# Fitting a nanobody to the loops of an arabinofuranosidase

The surface this nanobody covers is a patch of loops on alpha-N-arabinofuranosidase 2 from Enterobacteriaceae. It presents aromatic rings, aliphatic and charged side chains, and exposed backbone.

The target sequence, which may be one domain of the protein: MQTWPNPFIEQRADPYILHHEGQYYFIASVPEYDRLEIRRADSLEGLRSADEVVVWRKPDTGPMSQLIWAPELHWIDGKWYIYFAATHTQALDKLGMFQHRMFALECSDSDPLTGTWVEKGQIQTRSIPLRWMRPPLFTRENAGICGRKKPRISPVTRTCTCAKWKTRGR

The starting nanobody: EVQLVESGGGVVQPGGSLRLSCVASRITSSLEAVAWYRQTPGNQRDWLATILYLGSTSYADSVKGRFTVSRDNAKNTVYLQMNSLRPEDTALYYCRDLIRDYWGQGTLVTVSS

The two are predicted to dock like this:
């Protein structure tokens, strides 16, 4: 068994992998919690050595200014989306919890690594398409609904996601 | 499924100390943002302390100055050092991965004379 000499891609807490049109895309929280990065490769093995590309950085202030984590990358209706958790403050609420909310970025360009990402604001339950409220399943199985076993977002927002990553040739 | 495992609980006299540990139950990705909670019977879990991956910490007022959260990223372990323990610190103590929302089963701390 080969092991990696440093805690690179396999040691991220919340990896998300999308297989799309022959490419594997990887996104996860970064330790600084201050930006979003994407990796792309022709294979899952290649993701380990792929360069990270910064596609968005948090602003200094505002609702998306703190603790950027739990990102997901999606291709929906001809556009790229990143959903992620962020908060305006590291201060805790009266229940001792971080104050995270869900936000979205949109990229209308074909290449999400070099395209322009536009902030779409906070995701509201009433405005979210049902397919985004049920976490995507990225496994080898045929399209089925993967029930959330572990939430990907802070305890303030309890969503159902499948946090596993799988190998799939497509 | 990955679960967190707390250890280091036990019985201690008032004024004593204990160090709790939090690890993942299987070799997986790094623990990143981790928090400690405690629970007494009939009550909700109370937040105590949080540590982020690069070492930034925060504490509830009730434990500030007595409890210290720390981490050893090479061992993928988070610690809670509890000093000057009081009978009201008697509780079941949990760690929680704040990004993936994993909890442990808890470790019991009893402070009694």
């Amino acid at each position: 068994m080969q092991t990696w000499p440093n805690p690179f891609i396999e040691q991220r807490a919340d990896p998300y992998i999308l297989h799309h049109e022959g490419q594997y895309y990887f996104i996860a929280s970064v330790p600084e919690y201050d930006r979003l990065e994407i990796r792309r490769a022709d294979s899952l093995e290649g993701l380990r050595s792929a360069d990270e590309v910064v596609v968005w950085r948090k602003p200094d202030t505002g609702p998306m200014s703190q603790l950027i984590w739990a990102p997901e990358l999606h291709w929906i209706d001809g556009k790229w989306y990143i959903y992620f958790a962020a908060t305006h403050t590291q201060a805790l609420d009266k229940l001792g919890m971080f104050q995270h909310r869900m936000f979205a970025l949109e990229c209308s360009d074909s290449d999400p690594l070099t395209g322009t990402w536009v902030e779409k604001g906070q995701i509201q339950t009433r405005s979210i398409p049902l397919r985004w409220m049920r976490p995507p399943l990225f496994t080898r199985e045929n399209a089925g609904i993967c029930g959330r076993k572990k939430p990907r977002i802070s305890p303030v927002t309890r969503t159902c996601t499948c946090a596993k990553w799988k190998t799939r040739g497509r | 499924e990955v679960q967190l495992v707390e250890s280091g609980g036990g019985v201690v006299q008032p004024g004593g100390s204990l160090r709790l540990s939090c690890v993942a139950s299987r070799i997986t990705s790094s623990l990143e943002a981790v928090a400690w909670y405690r629970q007494t019977p009939g009550n909700q879990r109370d937040w105590l302390a949080t540590i982020l991956y690069l070492g930034s910490t925060s504490y509830a007022d009730s434990v500030k100055g007595r409890f210290t959260v720390s981490r050893d990223n090479a061992k993928n372990t988070v610690y809670l050092q509890m000093n000057s323990l009081r009978p009201e610190d008697t509780a079941l103590y949990y760690c929680r991965d704040l990004i993936r929302d994993y909890w442990g089963q808890g470790t019991l701390v009893t402070v009694s004379s």

Numbering runs sequentially along each chain and follows no antibody scheme. Every structure and effect described here comes from computational prediction, and none is measured. Each trial changes the best binder so far, called the template.

## The three CDR loops

Problem: Trial 1 changes R to Y at position 100, in CDR3. What follows when a ring replaces a positive charge?

Solution: The change is expected to reduce affinity. Binder R100 rests against target A13 and hydrogen bonds to its backbone. The variant cannot be placed reliably, but a rigid tyrosine may be unable to reproduce that bond. R100 stays.

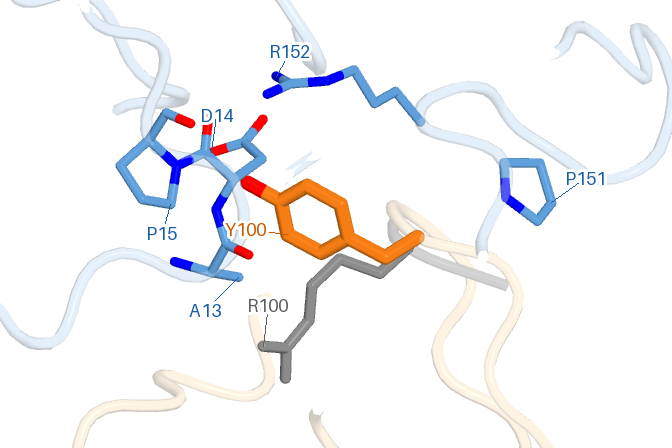
R to Y at position 100, overlaid on the template's pose, with the old side chain gray, the new one orange and target residues, including A13 and D14, blue. Each close-up shows one of several predicted models, with close polar atoms joined by dashes; the text counts only contacts that most of the models share.

Problem: Trial 2 combines Y to V at position 53, in CDR2, with D to S at position 101, in CDR3. How do smaller side chains fare?

Solution: Predicted affinity falls, so the template stands. Binder Y53 lies against target P31, while binder D101 has no steady partner. Losing a ring against proline is a plausible cost, but the variant's position is uncertain and either change could be responsible.

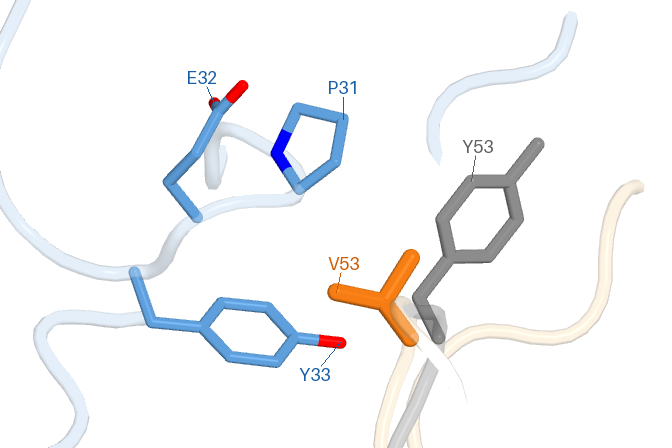
Y to V at position 53, overlaid on the template's pose near target P31, E32 and Y33.

Problem: What happens in trial 3, with R to S at position 96 and D to L at position 101, both in CDR3?

Solution: Together they are expected to reduce affinity, and neither is kept. Binder R96 touches target M97, which serine may be too short to reach. Without a dependable model of the variant, leucine's part remains unknown.

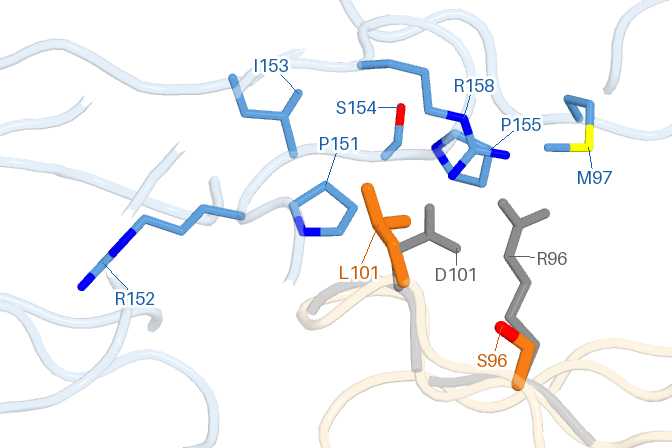
R to S at position 96 and D to L at position 101, overlaid on the template's pose near target M97, P151 and R152.

Problem: Trial 4 makes E to L at position 32, in CDR1, and L to S at position 54, in CDR2. Can these sites trade polarity?

Solution: The trade is expected to reduce affinity and is dropped. Binder E32 hydrogen bonds to target Y33 and the backbone of target A13, while binder L54 touches target P31 and E32. No clear pose emerges, though leucine's side chain cannot make those bonds and serine offers little nonpolar surface.

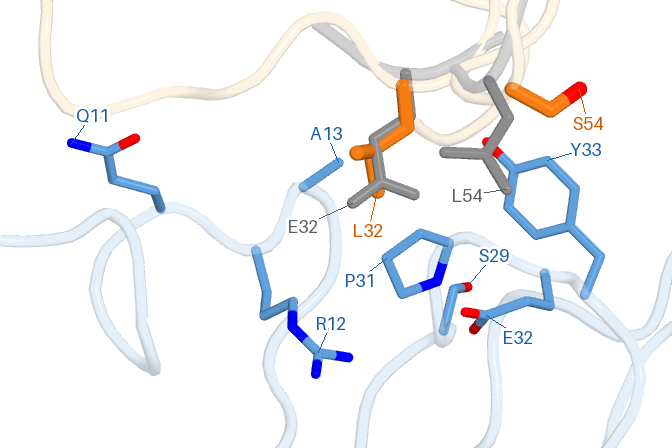
E to L at position 32 and L to S at position 54, overlaid on the template's pose near target A13, P31, E32 and Y33.

Problem: Trial 5 changes L to R at position 98. What does another positive charge do in CDR3?

Solution: Lower affinity is expected, so leucine stays. Binder L98 leans on target F98. Arginine's contacts are unresolved, but holding a charge in this hydrophobic neighborhood is probably costly.

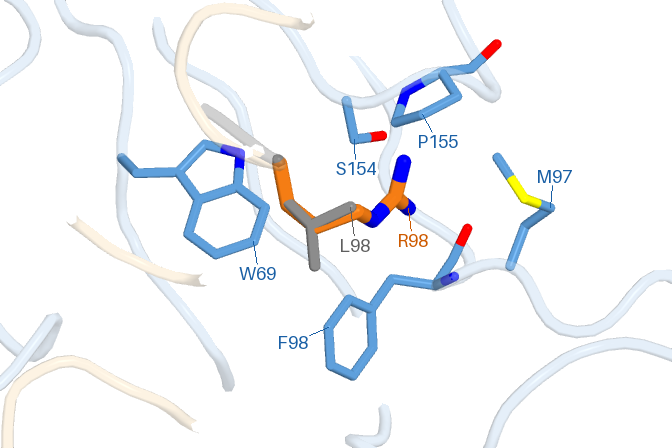
L to R at position 98, overlaid on the template's pose near target W69, M97 and F98.

Problem: How does CDR2 respond in trial 6 to a single change, Y to D at position 53?

Solution: Aspartate is expected to reduce affinity and is not kept. It removes the ring that meets target P31. Although the new arrangement is uncertain, this trial and trial 2 both fit a preference for a broad ring against that proline.

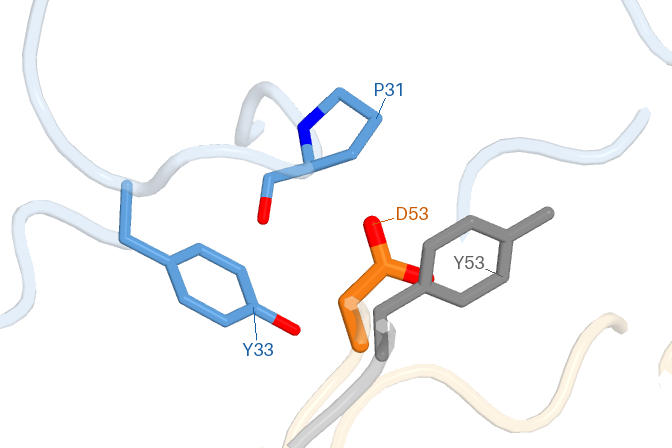
Y to D at position 53, overlaid on the template's pose beside target P31 and Y33.

Problem: Trial 7 pairs S to E at position 30, in CDR1, with L to I at position 98. What do an added charge and a moved branch bring?

Solution: They are expected to reduce affinity, leaving the template unchanged. Binder S30 hydrogen bonds to the backbone of target Q11, and binder L98 meets target F98. Either fit might be disturbed, but the modelled complex is too uncertain to say which.

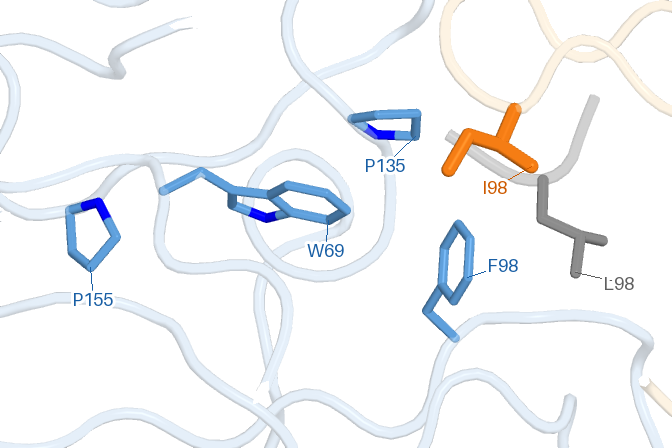
L to I at position 98, with target W69, F98 and P135.

## Around the target's aromatic residues

Problem: Trial 8 changes I to L at position 99, in CDR3. Does the choice of isomer matter?

Solution: Predicted affinity is about the same, and the template keeps isoleucine. Binder I99 touches target D14, Y33 and W69. In a shifted pose, leucine retains D14 and W69, while both it and binder L52 lose target Y33. A branched side chain of equal size seems acceptable.

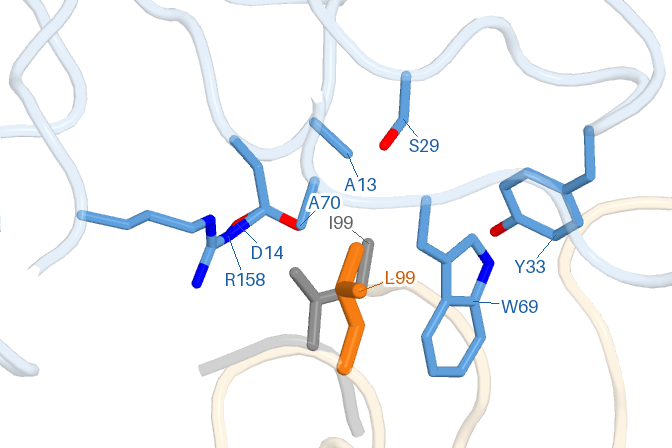
I to L at position 99, with target D14, Y33 and W69.

Problem: What about trial 9, with L to I at position 52, in CDR2, and I to F at position 99?

Solution: This pair is expected to reduce affinity and is set aside. Binder L52 contacts target Y33 and L67, and binder I99 shares that tyrosine. Phenylalanine may crowd the site, though there is no trustworthy pose and its effect is not isolated.

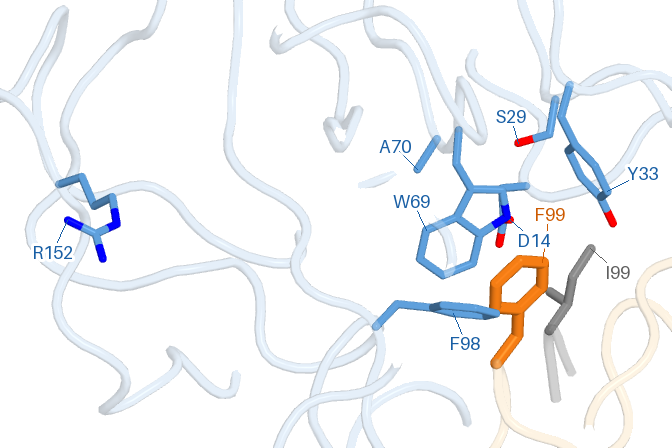
I to F at position 99, with target D14, Y33, W69 and F98.

Problem: Trial 10 makes S to I at position 30 and A to F at position 33. How does CDR1 take to hydrophobic bulk?

Solution: Affinity is predicted to drop, and the template holds. Binder S30 lies along target Q11, and the methyl of binder A33 already reaches target W69. Room may be limited at either site, but the variant's placement is unclear.

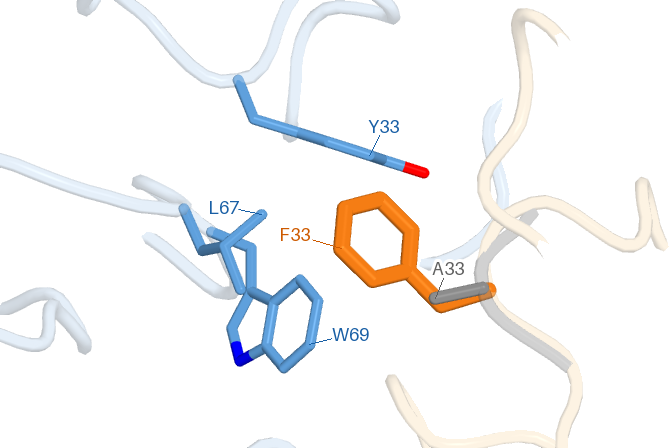
A to F at position 33, overlaid on the template's pose near target Y33, L67 and W69.

## CDR3, CDR1 and the neighboring framework

Problem: Trial 11 changes R to W at position 96. Does the largest aromatic side chain suit the base of CDR3?

Solution: Tryptophan is expected to reduce affinity and is not adopted. Binder R96 reaches target M97 with a flexible chain. A rigid double ring may be harder to accommodate, although no reliable structure shows this.

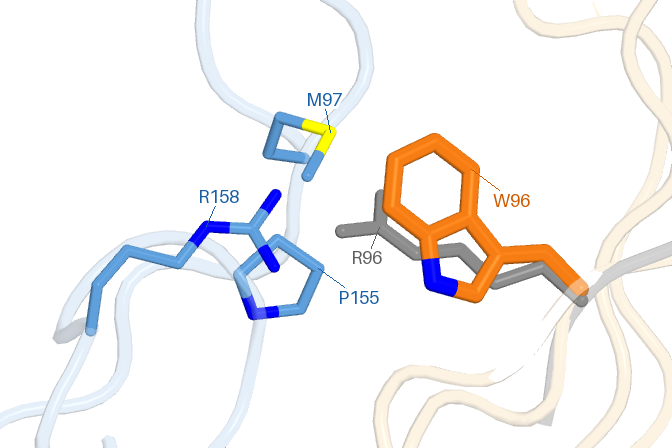
R to W at position 96, overlaid on the template's pose near target M97, P155 and R158.

Problem: Trial 12 brings S to T at position 30 and R to K at position 96. What comes of two conservative changes?

Solution: They are expected to enhance affinity, and both enter the template. The pose shifts, and binder T30 rests on target A13 in place of serine's bonds to target Q11. Binder K96 keeps the contact with target M97, which binder W103 now also touches. Neither change can be credited alone.

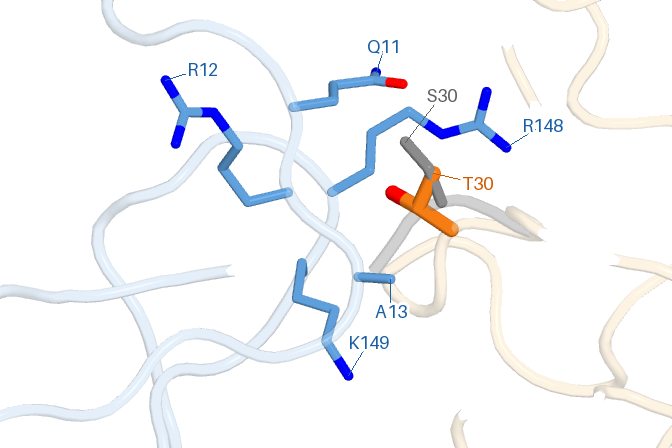
S to T at position 30 near target Q11, R12 and A13, with the earlier binder overlaid on the new pose.

Problem: What follows in trial 13 from L to Y at position 98 and Y to E at position 102, both in CDR3?

Solution: The pair is expected to enhance affinity greatly and is carried forward. Binder Y98 keeps leucine's contacts with target W69 and F98, and also touches target G96 and hydrogen bonds to its backbone. Binder position 102 has no steady partner before or after.

As the pose shifts, the binder's framework Y37 moves its hydrogen bond from the backbone of target G96 to that of L95. Binder W47 gains target L95, binder T50 gains target L92, and binder W103 leaves target M97. Tyrosine plausibly suits a site offering both rings and exposed backbone, but E102 may contribute indirectly.

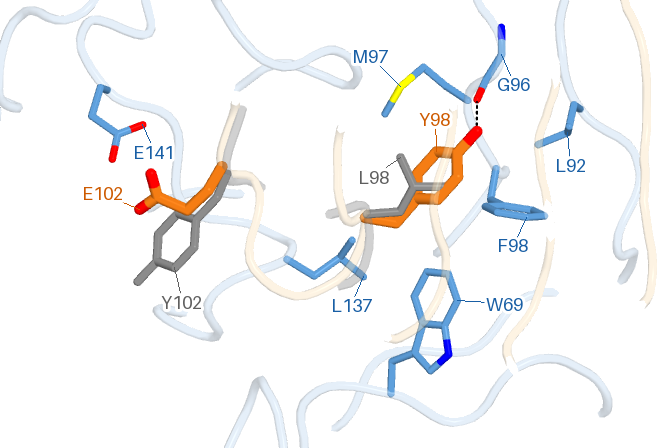
L to Y at position 98 and Y to E at position 102, with target W69, G96 and F98 and the earlier binder overlaid on the new pose.

Problem: Trial 14 changes I to M at position 99. Can one hydrophobic side chain stand in for another?

Solution: Methionine is expected to reduce affinity sharply, so isoleucine stays. Binder I99 now nestles against target A13, D14, Y33 and W69, whereas the variant finds no convincing placement. Since leucine is tolerated in trial 8, a compact, branched shape may matter beyond hydrophobicity alone.

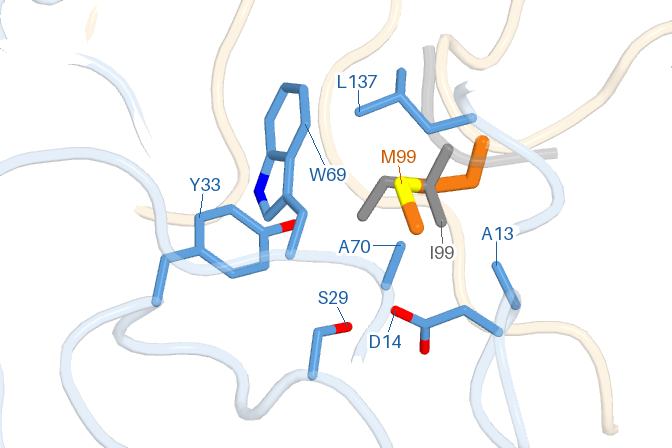
I to M at position 99, overlaid on the template's pose near target A13, D14, Y33 and W69.

Problem: How does trial 15 turn out, with K to Y at position 96?

Solution: Tyrosine is expected to enhance affinity and joins the template. Binder K96 has no steady contact by this stage, while Y96 reaches target M97. In the adjusted pose, binder Y37 regains its bond to the backbone of target G96, though binder Y98 no longer packs against that glycine. A ring against methionine is a likely source of the gain.

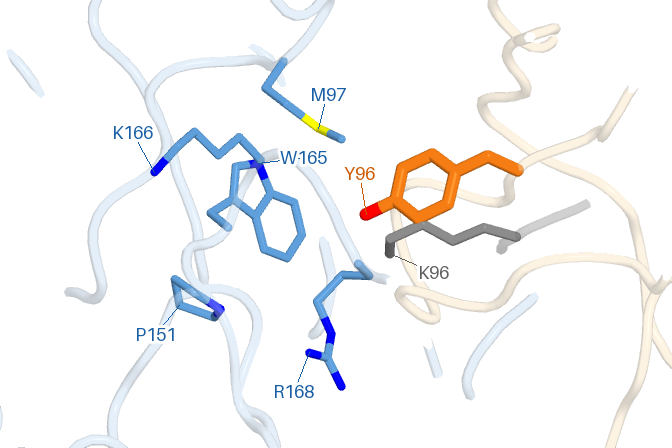
K to Y at position 96, with target M97, P151 and W165.

Problem: Trial 16 changes E to D at position 32. What does shortening this CDR1 acid do?

Solution: It is expected to enhance affinity, and the template takes D32. Aspartate gives up glutamate's bond to the backbone of target A13 but still touches that residue. It keeps the hydrogen bond to target Y33 and now packs against it too.

The pose shifts, bringing binder T30 to target R12. Target Y33 also gains a contact from binder L52 and a hydrogen bond from the backbone of binder Y53. The shorter acid may let both loops settle closer.

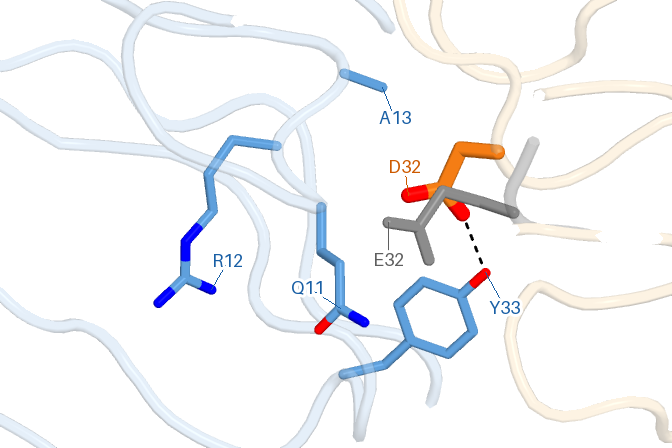
E to D at position 32, with target Q11, R12, A13 and Y33.

Problem: Trial 17 changes Y to F at position 96. Does the hydroxyl matter?

Solution: Affinity is expected to stay about level, and the template retains tyrosine. Phenylalanine still meets target M97 despite a shifted pose, suggesting that the ring does the work.

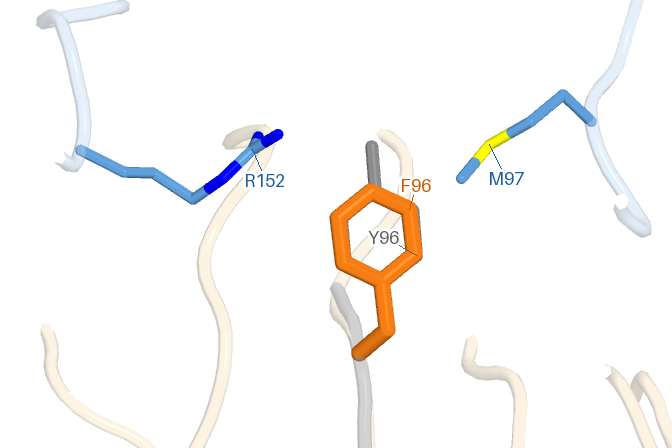
Y to F at position 96 near target M97 and R152, with the earlier binder overlaid on the new pose.

Problem: Trial 18 makes Y to R at position 96 and Y to M at position 98. What happens when flexible chains replace both rings?

Solution: The pair is expected to reduce affinity and is not kept. Binder R96 still touches target M97. Binder M98 retains only target F98, losing W69, M97 and the bond to G96. The pose moves, and binder Y37 loses its bond to the backbone of target L95. These losses point toward position 98, but either change may contribute.

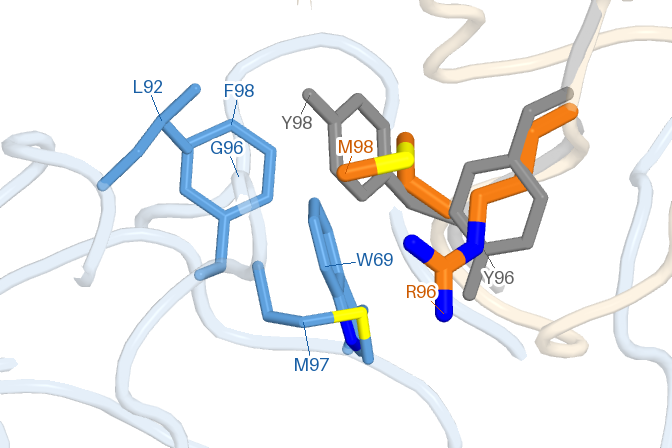
Y to R at position 96 and Y to M at position 98, with target W69, G96, M97 and F98.

## The whole interface

The best design comes from trial 16, with predicted affinity far above the start and a confidently modelled interface. It carries S to T at position 30, E to D at position 32, R to Y at position 96, L to Y at position 98 and Y to E at position 102.

Its sequence: EVQLVESGGGVVQPGGSLRLSCVASRITSTLDAVAWYRQTPGNQRDWLATILYLGSTSYADSVKGRFTVSRDNAKNTVYLQMNSLRPEDTALYYCYDYIRDEWGQGTLVTVSS

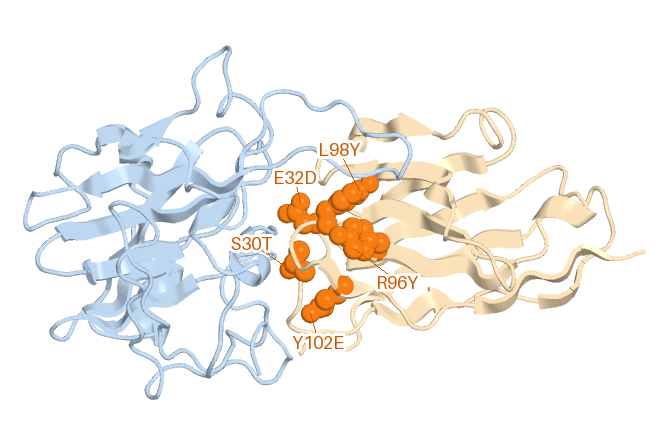
The final complex, with the target pale blue, the binder pale orange and side chains that differ from the start as orange spheres.

What does this target want from a binder? In CDR3, the predictions favor a single aromatic ring at position 96 against target M97, and isoleucine or leucine at 99 against target D14 and W69. They also favor tyrosine at 98, introduced together with E102, which spans target W69, M97 and F98 and bonds to the backbone of G96.

Elsewhere they favor a short acid at binder position 32 for target Y33, tyrosine at 53 against target P31, and arginine at 100 for the backbone of target A13. Binder positions 30 and 33 stay small, while framework Y37 and W47 hold the target loop around L95 and G96.

The single changes they disfavor in the binder are aspartate at 53, tryptophan at 96, arginine at 98, tyrosine at 100 and, most strongly, methionine at 99.